User: What chemical problem does a minibinder face on the arsenical resistance operon repressor from Anaeromyxobacter?
The target sequence, possibly one domain of the protein: MPVQLTDDEFCSIARALADPQRCEILRRAAAEGEVACSQLVEGVALCQSTVSHHLKELVGAQLLERRREGHFAYFRLRRDVMEAYLEELRTRTLAPPPPRKPAESRARGA
The 84-residue starting binder: MSLKEKKLYLYSLAYQLDENIEELISKELDKELEKKAIKLYTSFNKEHEKYKGNLSEKIIEKFKKDILSFVDEYKEVKKKKENQ

Here is the predicted structure of the unmutated complex.
Amino acid sequence: MPVQLTDDEFCSIARALADPQRCEILRRAAAEGEVACSQLVEGVALCQSTVSHHLKELVGAQLLERRREGHFAYFRLRRDVMEAYLEELRTRTLAPPPPRKPAESRARGA
Amino acid sequence: MSLKEKKLYLYSLAYQLDENIEELISKELDKELEKKAIKLYTSFNKEHEKYKGNLSEKIIEKFKKDILSFVDEYKEVKKKKENQ
């Protein structure tokens, strides 16, 4: 079943995406399938607490799913949530306006 | 273990420490352990920033030891709460 977003969830995702560092984390997760927090700290020029904060924001926005294995935390992109956000954004901003009501636009014998 | 591998393990422990601090705060499990954990995490992040992630093996081993010691204390606090 496709993911459906409430207005609050949609706005939460929009806020999470409004940060270049969080966008880079998402890009890495998408490219690698799954990333460990430790690999992100090593791979980006950010300290541990900053990476951890971004990961919490992305998990809270449902864009990342956390999985724990021993001492390691792994993060995977929720592609279904991202797809739902992109479709909702497209619908709100790029979709054509709804058709006009027929009674006004289709006077017969005109 | 290579220095890089030791660093990655330390980063995984630091992430776990951050999650444990969040639980200590939200569930109010033990205020003294909470203060100790925050001080440890702050110290780690300060050293990490100071050296721009280029941590010596000595620093890595110190924080690994301190975080693992905290994890042991944290488990004991959780056991006591579960038995009460």

Reply: The site spans helices, strands and loops, mixing charged and small polar side chains with hydrophobic ones. Covering polar groups strips away their water, so a binder has to offer them new partners while also fitting the surface. Every structure and outcome here is computed, with no experimental measurement behind it.

User: Take the best design so far as the reference for each step. What do Y15K and Q16S do in the binder's first helix?

Reply: They are predicted to diminish binding. An aromatic ring gives way to a flexible cation, and an amide to a short hydroxyl. Neither this variant nor the starting binder is placed reliably on the target, so contacts cannot explain the difference.

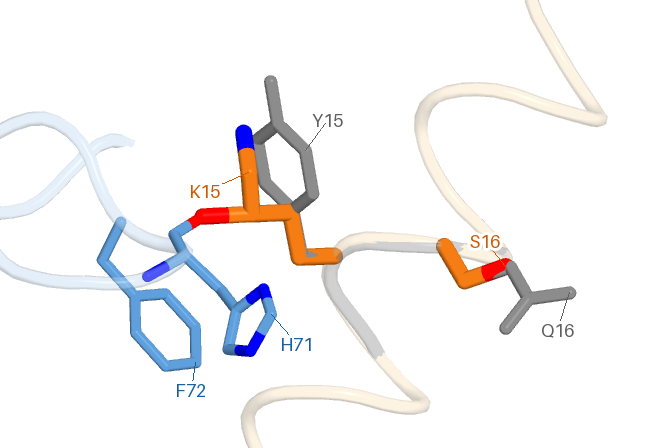
Binder Y15K and Q16S near target H71 and F72, with the old binder laid onto the new pose, old side chains gray, new ones orange and target residues blue. Each close-up shows one of several predicted models, with close polar atoms joined by dashes; the text counts only contacts that most of the models share.

User: What about D18N and E22W in the same helix?

Reply: Predicted binding is reduced. The pair removes negative charge and adds a bulky ring, but the binder's placement is still uncertain and so is the cause. The starting design remains the reference.

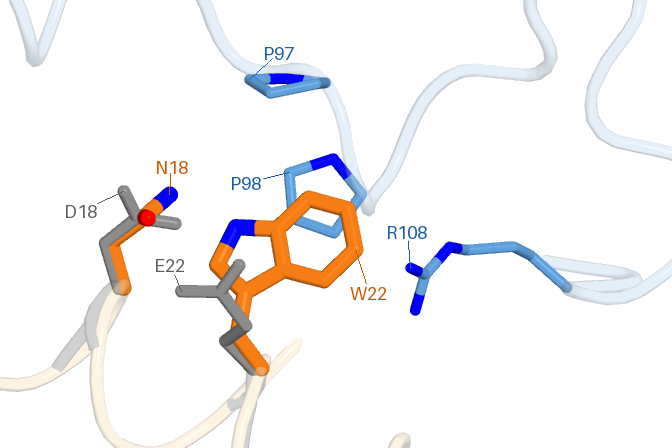
Binder E22W and D18N with target P97, P98 and R108, the old binder overlaid on the new pose.

User: And L13I in the first helix with F44Y in the second?

Reply: This pair is predicted to boost binding, and both substitutions enter the reference. The binder now takes a defined position, with its I13 against target H71. Binder Y44 rests on target Q48 and hydrogen bonds to it, which a phenylalanine side chain cannot do. Either substitution, or both, could be responsible.

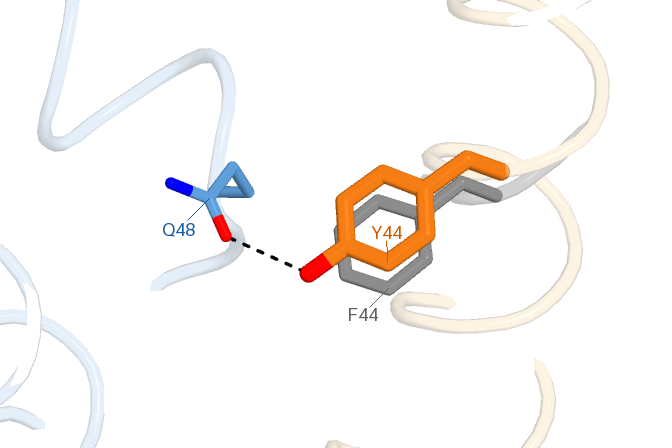
Binder F44Y beside target Q48.

User: What happens with Q16E alone?

Reply: Predicted binding is improved, and E16 is kept. Binder Q16 hydrogen bonds to target H71. Glutamate preserves that bond, lies against target H71 and R68, and forms a salt bridge with the arginine. The likely benefit is a complementary charge with almost no change in shape.

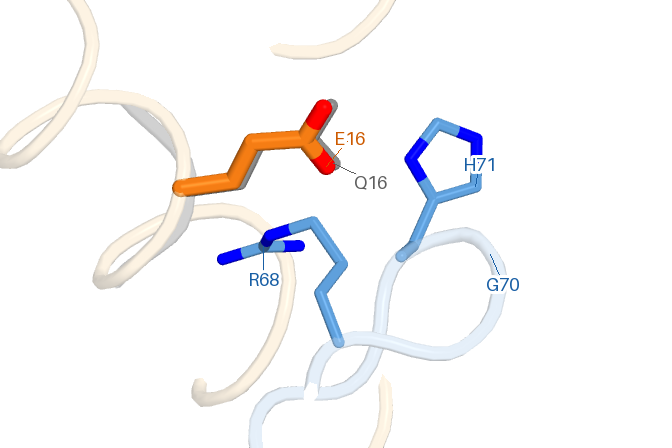
Binder Q16E with target R68, G70 and H71.

User: How do Y9E in the first helix and L68F in the third fare?

Reply: They are disfavored by the calculation. Binder Y9 lies against target H71 and F72, whereas E9 finds no lasting partner. Binder F68 touches target H71 as the leucine does, but binder E16 stops packing there. Losing the tyrosine ring is a plausible cause, though the pair does not isolate it.

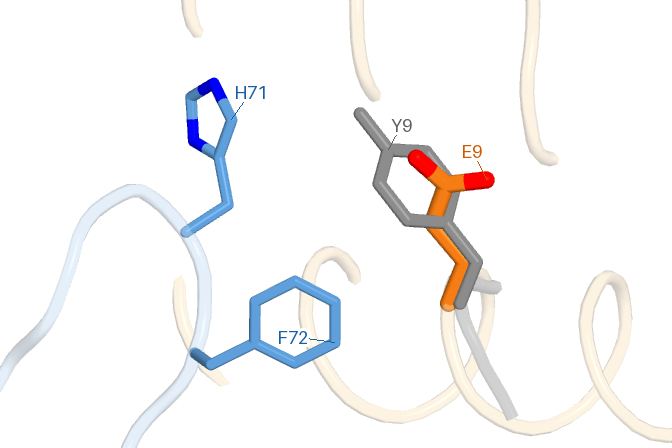
Binder Y9E near target H71 and F72.

User: What do E16P and E22K do?

Reply: They are predicted to diminish binding greatly, leaving no dependable pose. In the reference, binder E16 and E22 form salt bridges with target R68 and K56, respectively. Proline removes the first charge and tends to disrupt helices, while lysine reverses the second. Both may contribute.

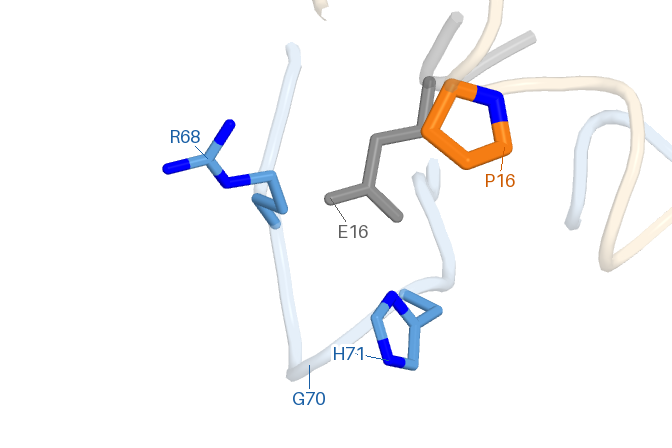
Binder E16P with target R68, G70 and H71.

User: What about Y15H?

Reply: The calculation favors it, so H15 joins the reference. Binder Y15 contacts target C37, S52, A73 and F75. The smaller histidine keeps only C37 and S52, but adds a hydrogen bond to that serine. Binder D18 also settles against target S52, and binder Y41 against target Q48, suggesting that a compact polar ring lets its neighbors fit better.

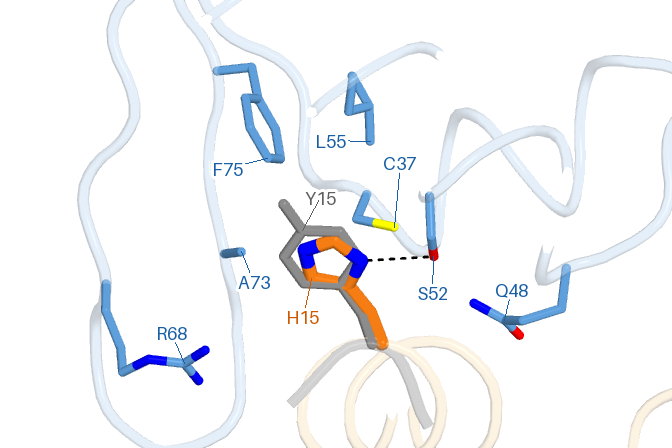
Binder Y15H among target residues including C37, S52, A73 and F75.

User: And S12E, also in the first helix?

Reply: Predicted binding is essentially unchanged, and S12 stays. The binder's serine hydrogen bonds to target S38 and touches target F72. Glutamate retains both and adds hydrogen bonds to the target backbone at C37, S38 and A73. The cost of burying a charge may offset those additions.

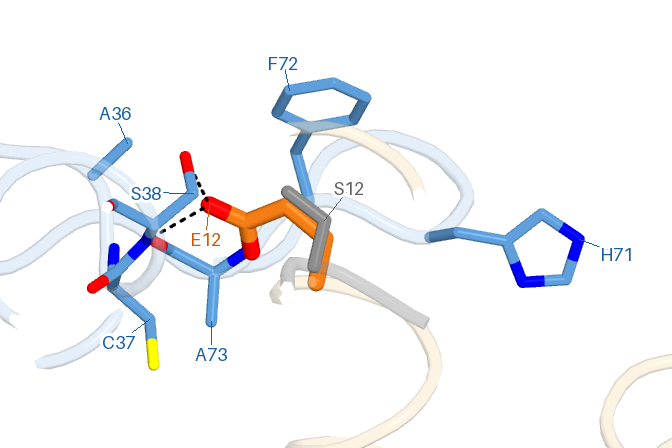
Binder S12E with target C37, S38, F72 and A73.

User: What comes of combining Y9L and S12Q?

Reply: Predicted binding is sharply reduced, and the binder's position becomes uncertain. Leucine removes the ring that meets target H71 and F72, while glutamine lengthens the side chain facing target S38. Since the similarly sized glutamate is tolerated at binder position 12, length alone is an unlikely explanation.

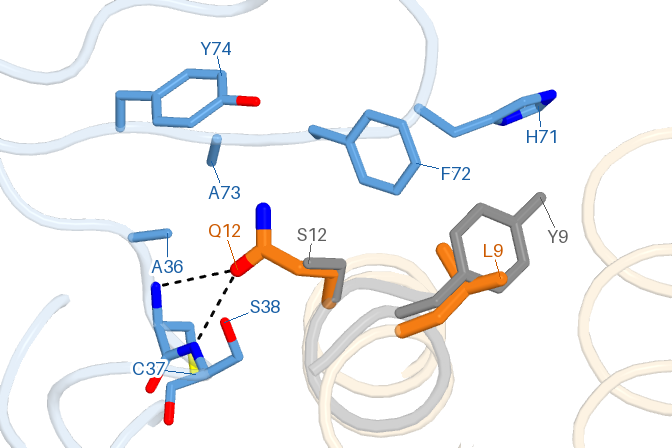
Binder S12Q and Y9L near target C37, S38, H71 and F72.

User: How about A14I in the first helix with L68H?

Reply: This step is strongly disfavored, with no trustworthy pose. In the reference, binder A14 sits against target Q48 and binder L68 against target H71. Isoleucine may crowd a space suited to alanine, or histidine may replace leucine's nonpolar surface poorly.

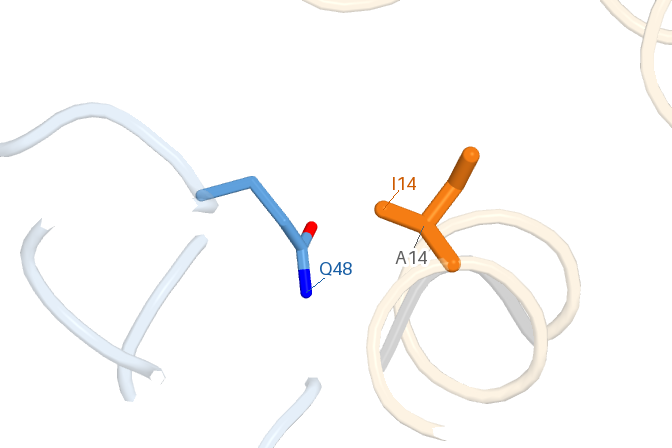
Binder A14I beside target Q48.

User: What does I13S do by itself?

Reply: It is predicted to diminish binding substantially. Binder I13 packs against target H71, which serine only grazes. The salt bridge from binder K7 to target E42 disappears, as does the contact of binder Y41 with target Q48, although binder H15 gains contact with target L55 and F75. Hydrophobic bulk here appears to help seat the wider interface.

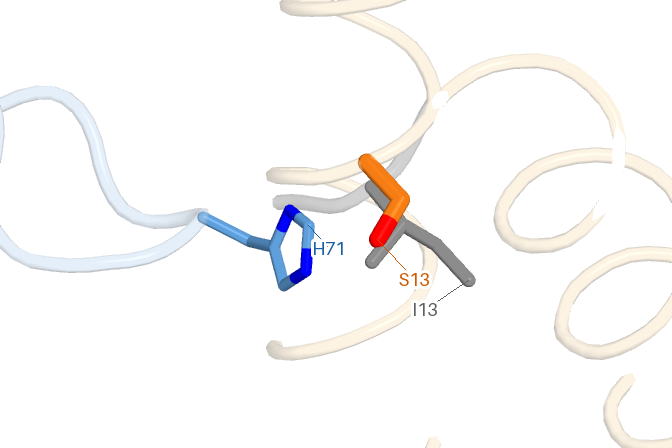
Binder I13S beside target H71.

User: And K7R with Y9F, both in the first helix?

Reply: Together they are predicted to boost binding, and both are carried forward. Binder R7 keeps the salt bridge with target E42, and binder F9 keeps the packing with target H71 and F72. The partners are the same, so contacts do not explain the gain. Arginine's broader charged group or the loss of tyrosine's hydroxyl might refine the fit.

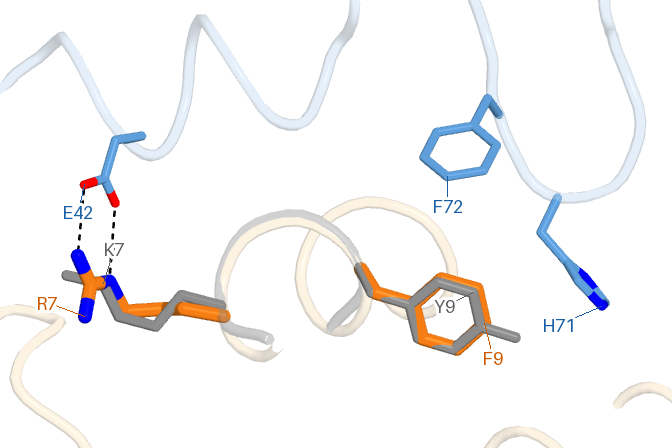
Binder Y9F and K7R with target E42, H71 and F72.

User: What about L8V in the first helix and N45L in the second?

Reply: Predicted binding is greatly reduced. Binder L8 reaches target S38 and E42, but valine reaches only S38. Binder N45 hydrogen bonds to the backbone of target S49, whereas leucine simply rests against target Q48 and S49.

The salt bridge from binder R7 to target E42 is also lost, along with packing of binder A14 on target Q48 and binder D18 on target S52. New contacts from binder E19 to target R66 and binder H48 to target Q48 apparently fail to compensate.

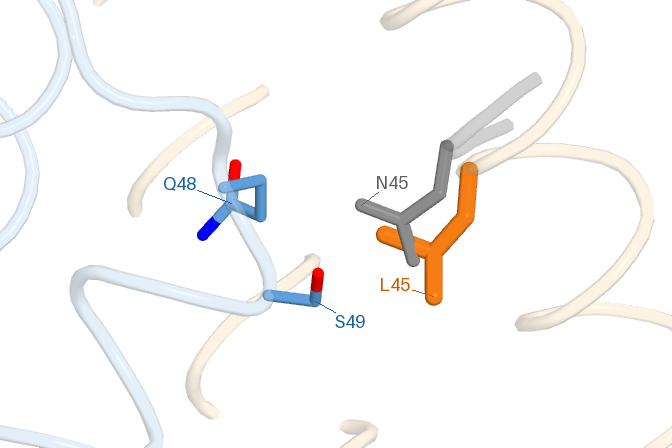
Binder N45L with target Q48 and S49.

User: How do F9I and L68N fare?

Reply: The calculation strongly disfavors them and no longer places the binder reliably. Binder F9 and L68 both touch target H71 in the reference, and F9 also meets target F72. Removing the ring and making the leucine polar probably weakens this shared patch.

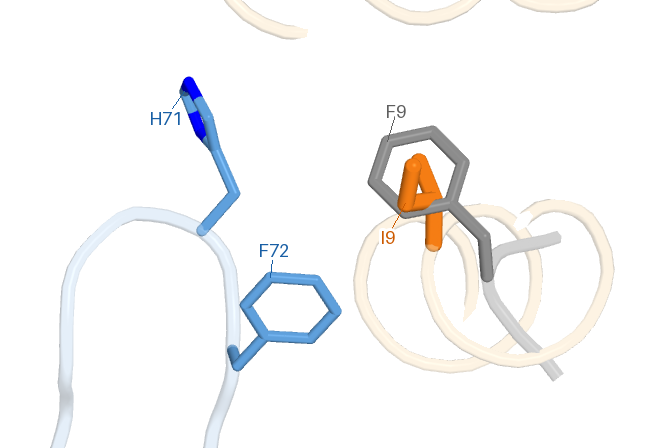
Binder F9I near target H71 and F72.

User: What about F9W alone?

Reply: Predicted binding is reduced, so F9 stays. Tryptophan still lies against target H71 and F72, leaving no lost contact to blame. Its larger ring system may fit less comfortably, which would mean size matters as well as aromatic character.

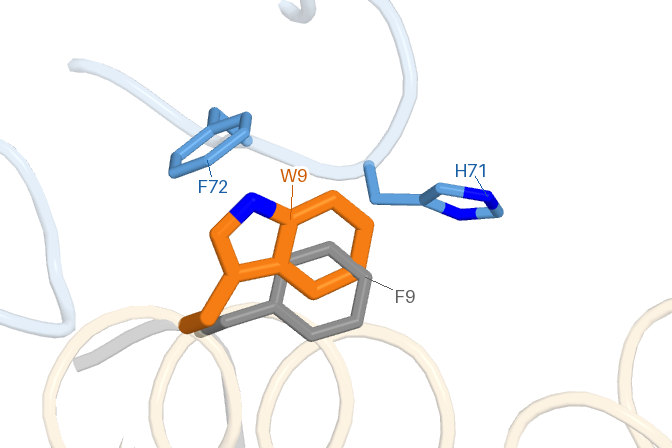
Binder F9W near target H71 and F72.

User: What is the effect of E16N with N45H?

Reply: They are predicted to diminish binding markedly, and the pose becomes unreliable. In the reference, binder E16 hydrogen bonds to target H71 and binder N45 to the backbone of target S49. Such bonds depend on distance and direction, so a shorter amide at the first position or a ring at the second could disrupt them.

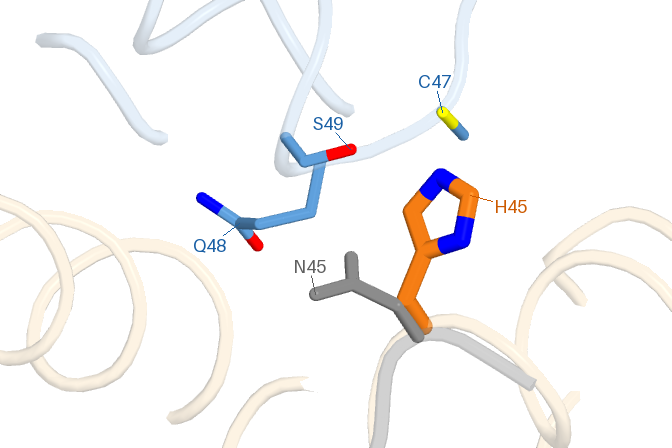
Binder N45H with target C47, Q48 and S49, the variant overlaid on the earlier design's pose.

User: And H48N in the binder's second helix?

Reply: This single substitution is strongly disfavored. Binder H48 rests against target C47, and with asparagine there the binder has no well-defined position. The ring may supply a packing surface that the smaller amide lacks, though that contact hardly explains so large an effect.

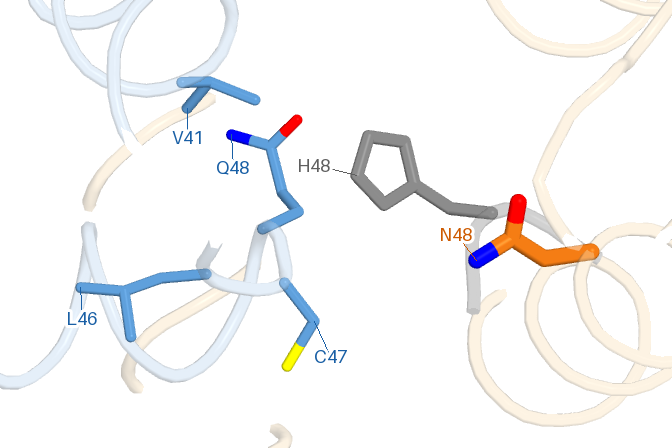
Binder H48N with target V41, L46, C47 and Q48, the variant laid onto the earlier design's pose.

User: What do S12R and E19L do in the first helix?

Reply: Predicted binding is much reduced, with no convincing placement. Leucine cannot make the salt bridges that binder E19 forms with target R66 and R68. Arginine also puts a long cation where binder S12 meets target S38 and F72. Either could be costly, and neither is kept.

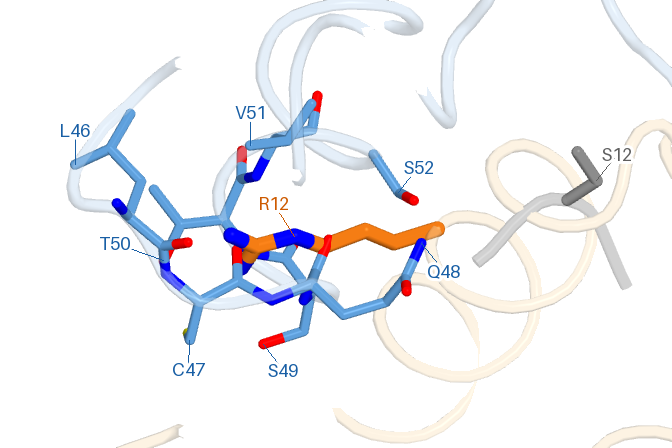
Binder S12R with target residues L46 through S52, the variant superimposed on the earlier design's pose.

User: Which design comes out best overall?

Reply: It carries K7R, Y9F, L13I, Y15H, Q16E and F44Y. Its predicted binding is greatly improved over the start, and its interface is modelled with confidence.
Its sequence: MSLKEKRLFLYSIAHELDENIEELISKELDKELEKKAIKLYTSYNKEHEKYKGNLSEKIIEKFKKDILSFVDEYKEVKKKKENQ

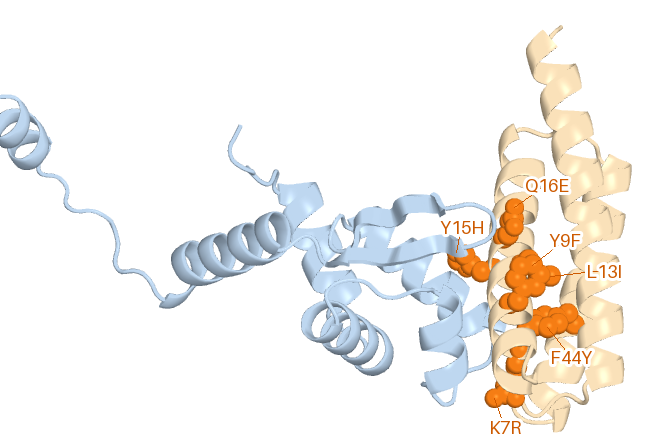
The whole final complex, with the target pale blue, the binder pale orange and side chains that differ from the start as orange spheres.

User: So what does this target want from a binder?

Reply: The predictions favor a first helix that carries most of the interface. Binder F9 and I13, joined by L68 from the third helix, give target H71 a nonpolar surround, with F9 also covering target F72. Binder S12, H15 and E16 offer hydrogen bonds to target S38, S52 and H71, respectively, while binder L8, Y11 and A14 add packing.

Complementary charges flank that stretch: binder R7 pairs with target E42, binder D18 and E22 with target K56, and binder E19 with target R66 and R68. The earlier salt bridge from binder E16 is absent in the final model. On the second helix, binder Y41, Y44, N45 and H48 present rings and hydrogen-bonding groups to target C47, Q48 and S49.

Single substitutions give the clearest guidance for the binder. The predictions favor glutamate over glutamine at 16 and histidine over tyrosine at 15, and disfavor serine at 13, asparagine at 48 and tryptophan at 9. Paired substitutions suggest, less firmly, avoiding loss of the ring at 9, the acids at 16, 19 and 22, or the amide at 45, as well as added bulk at 14 or polarity at 68.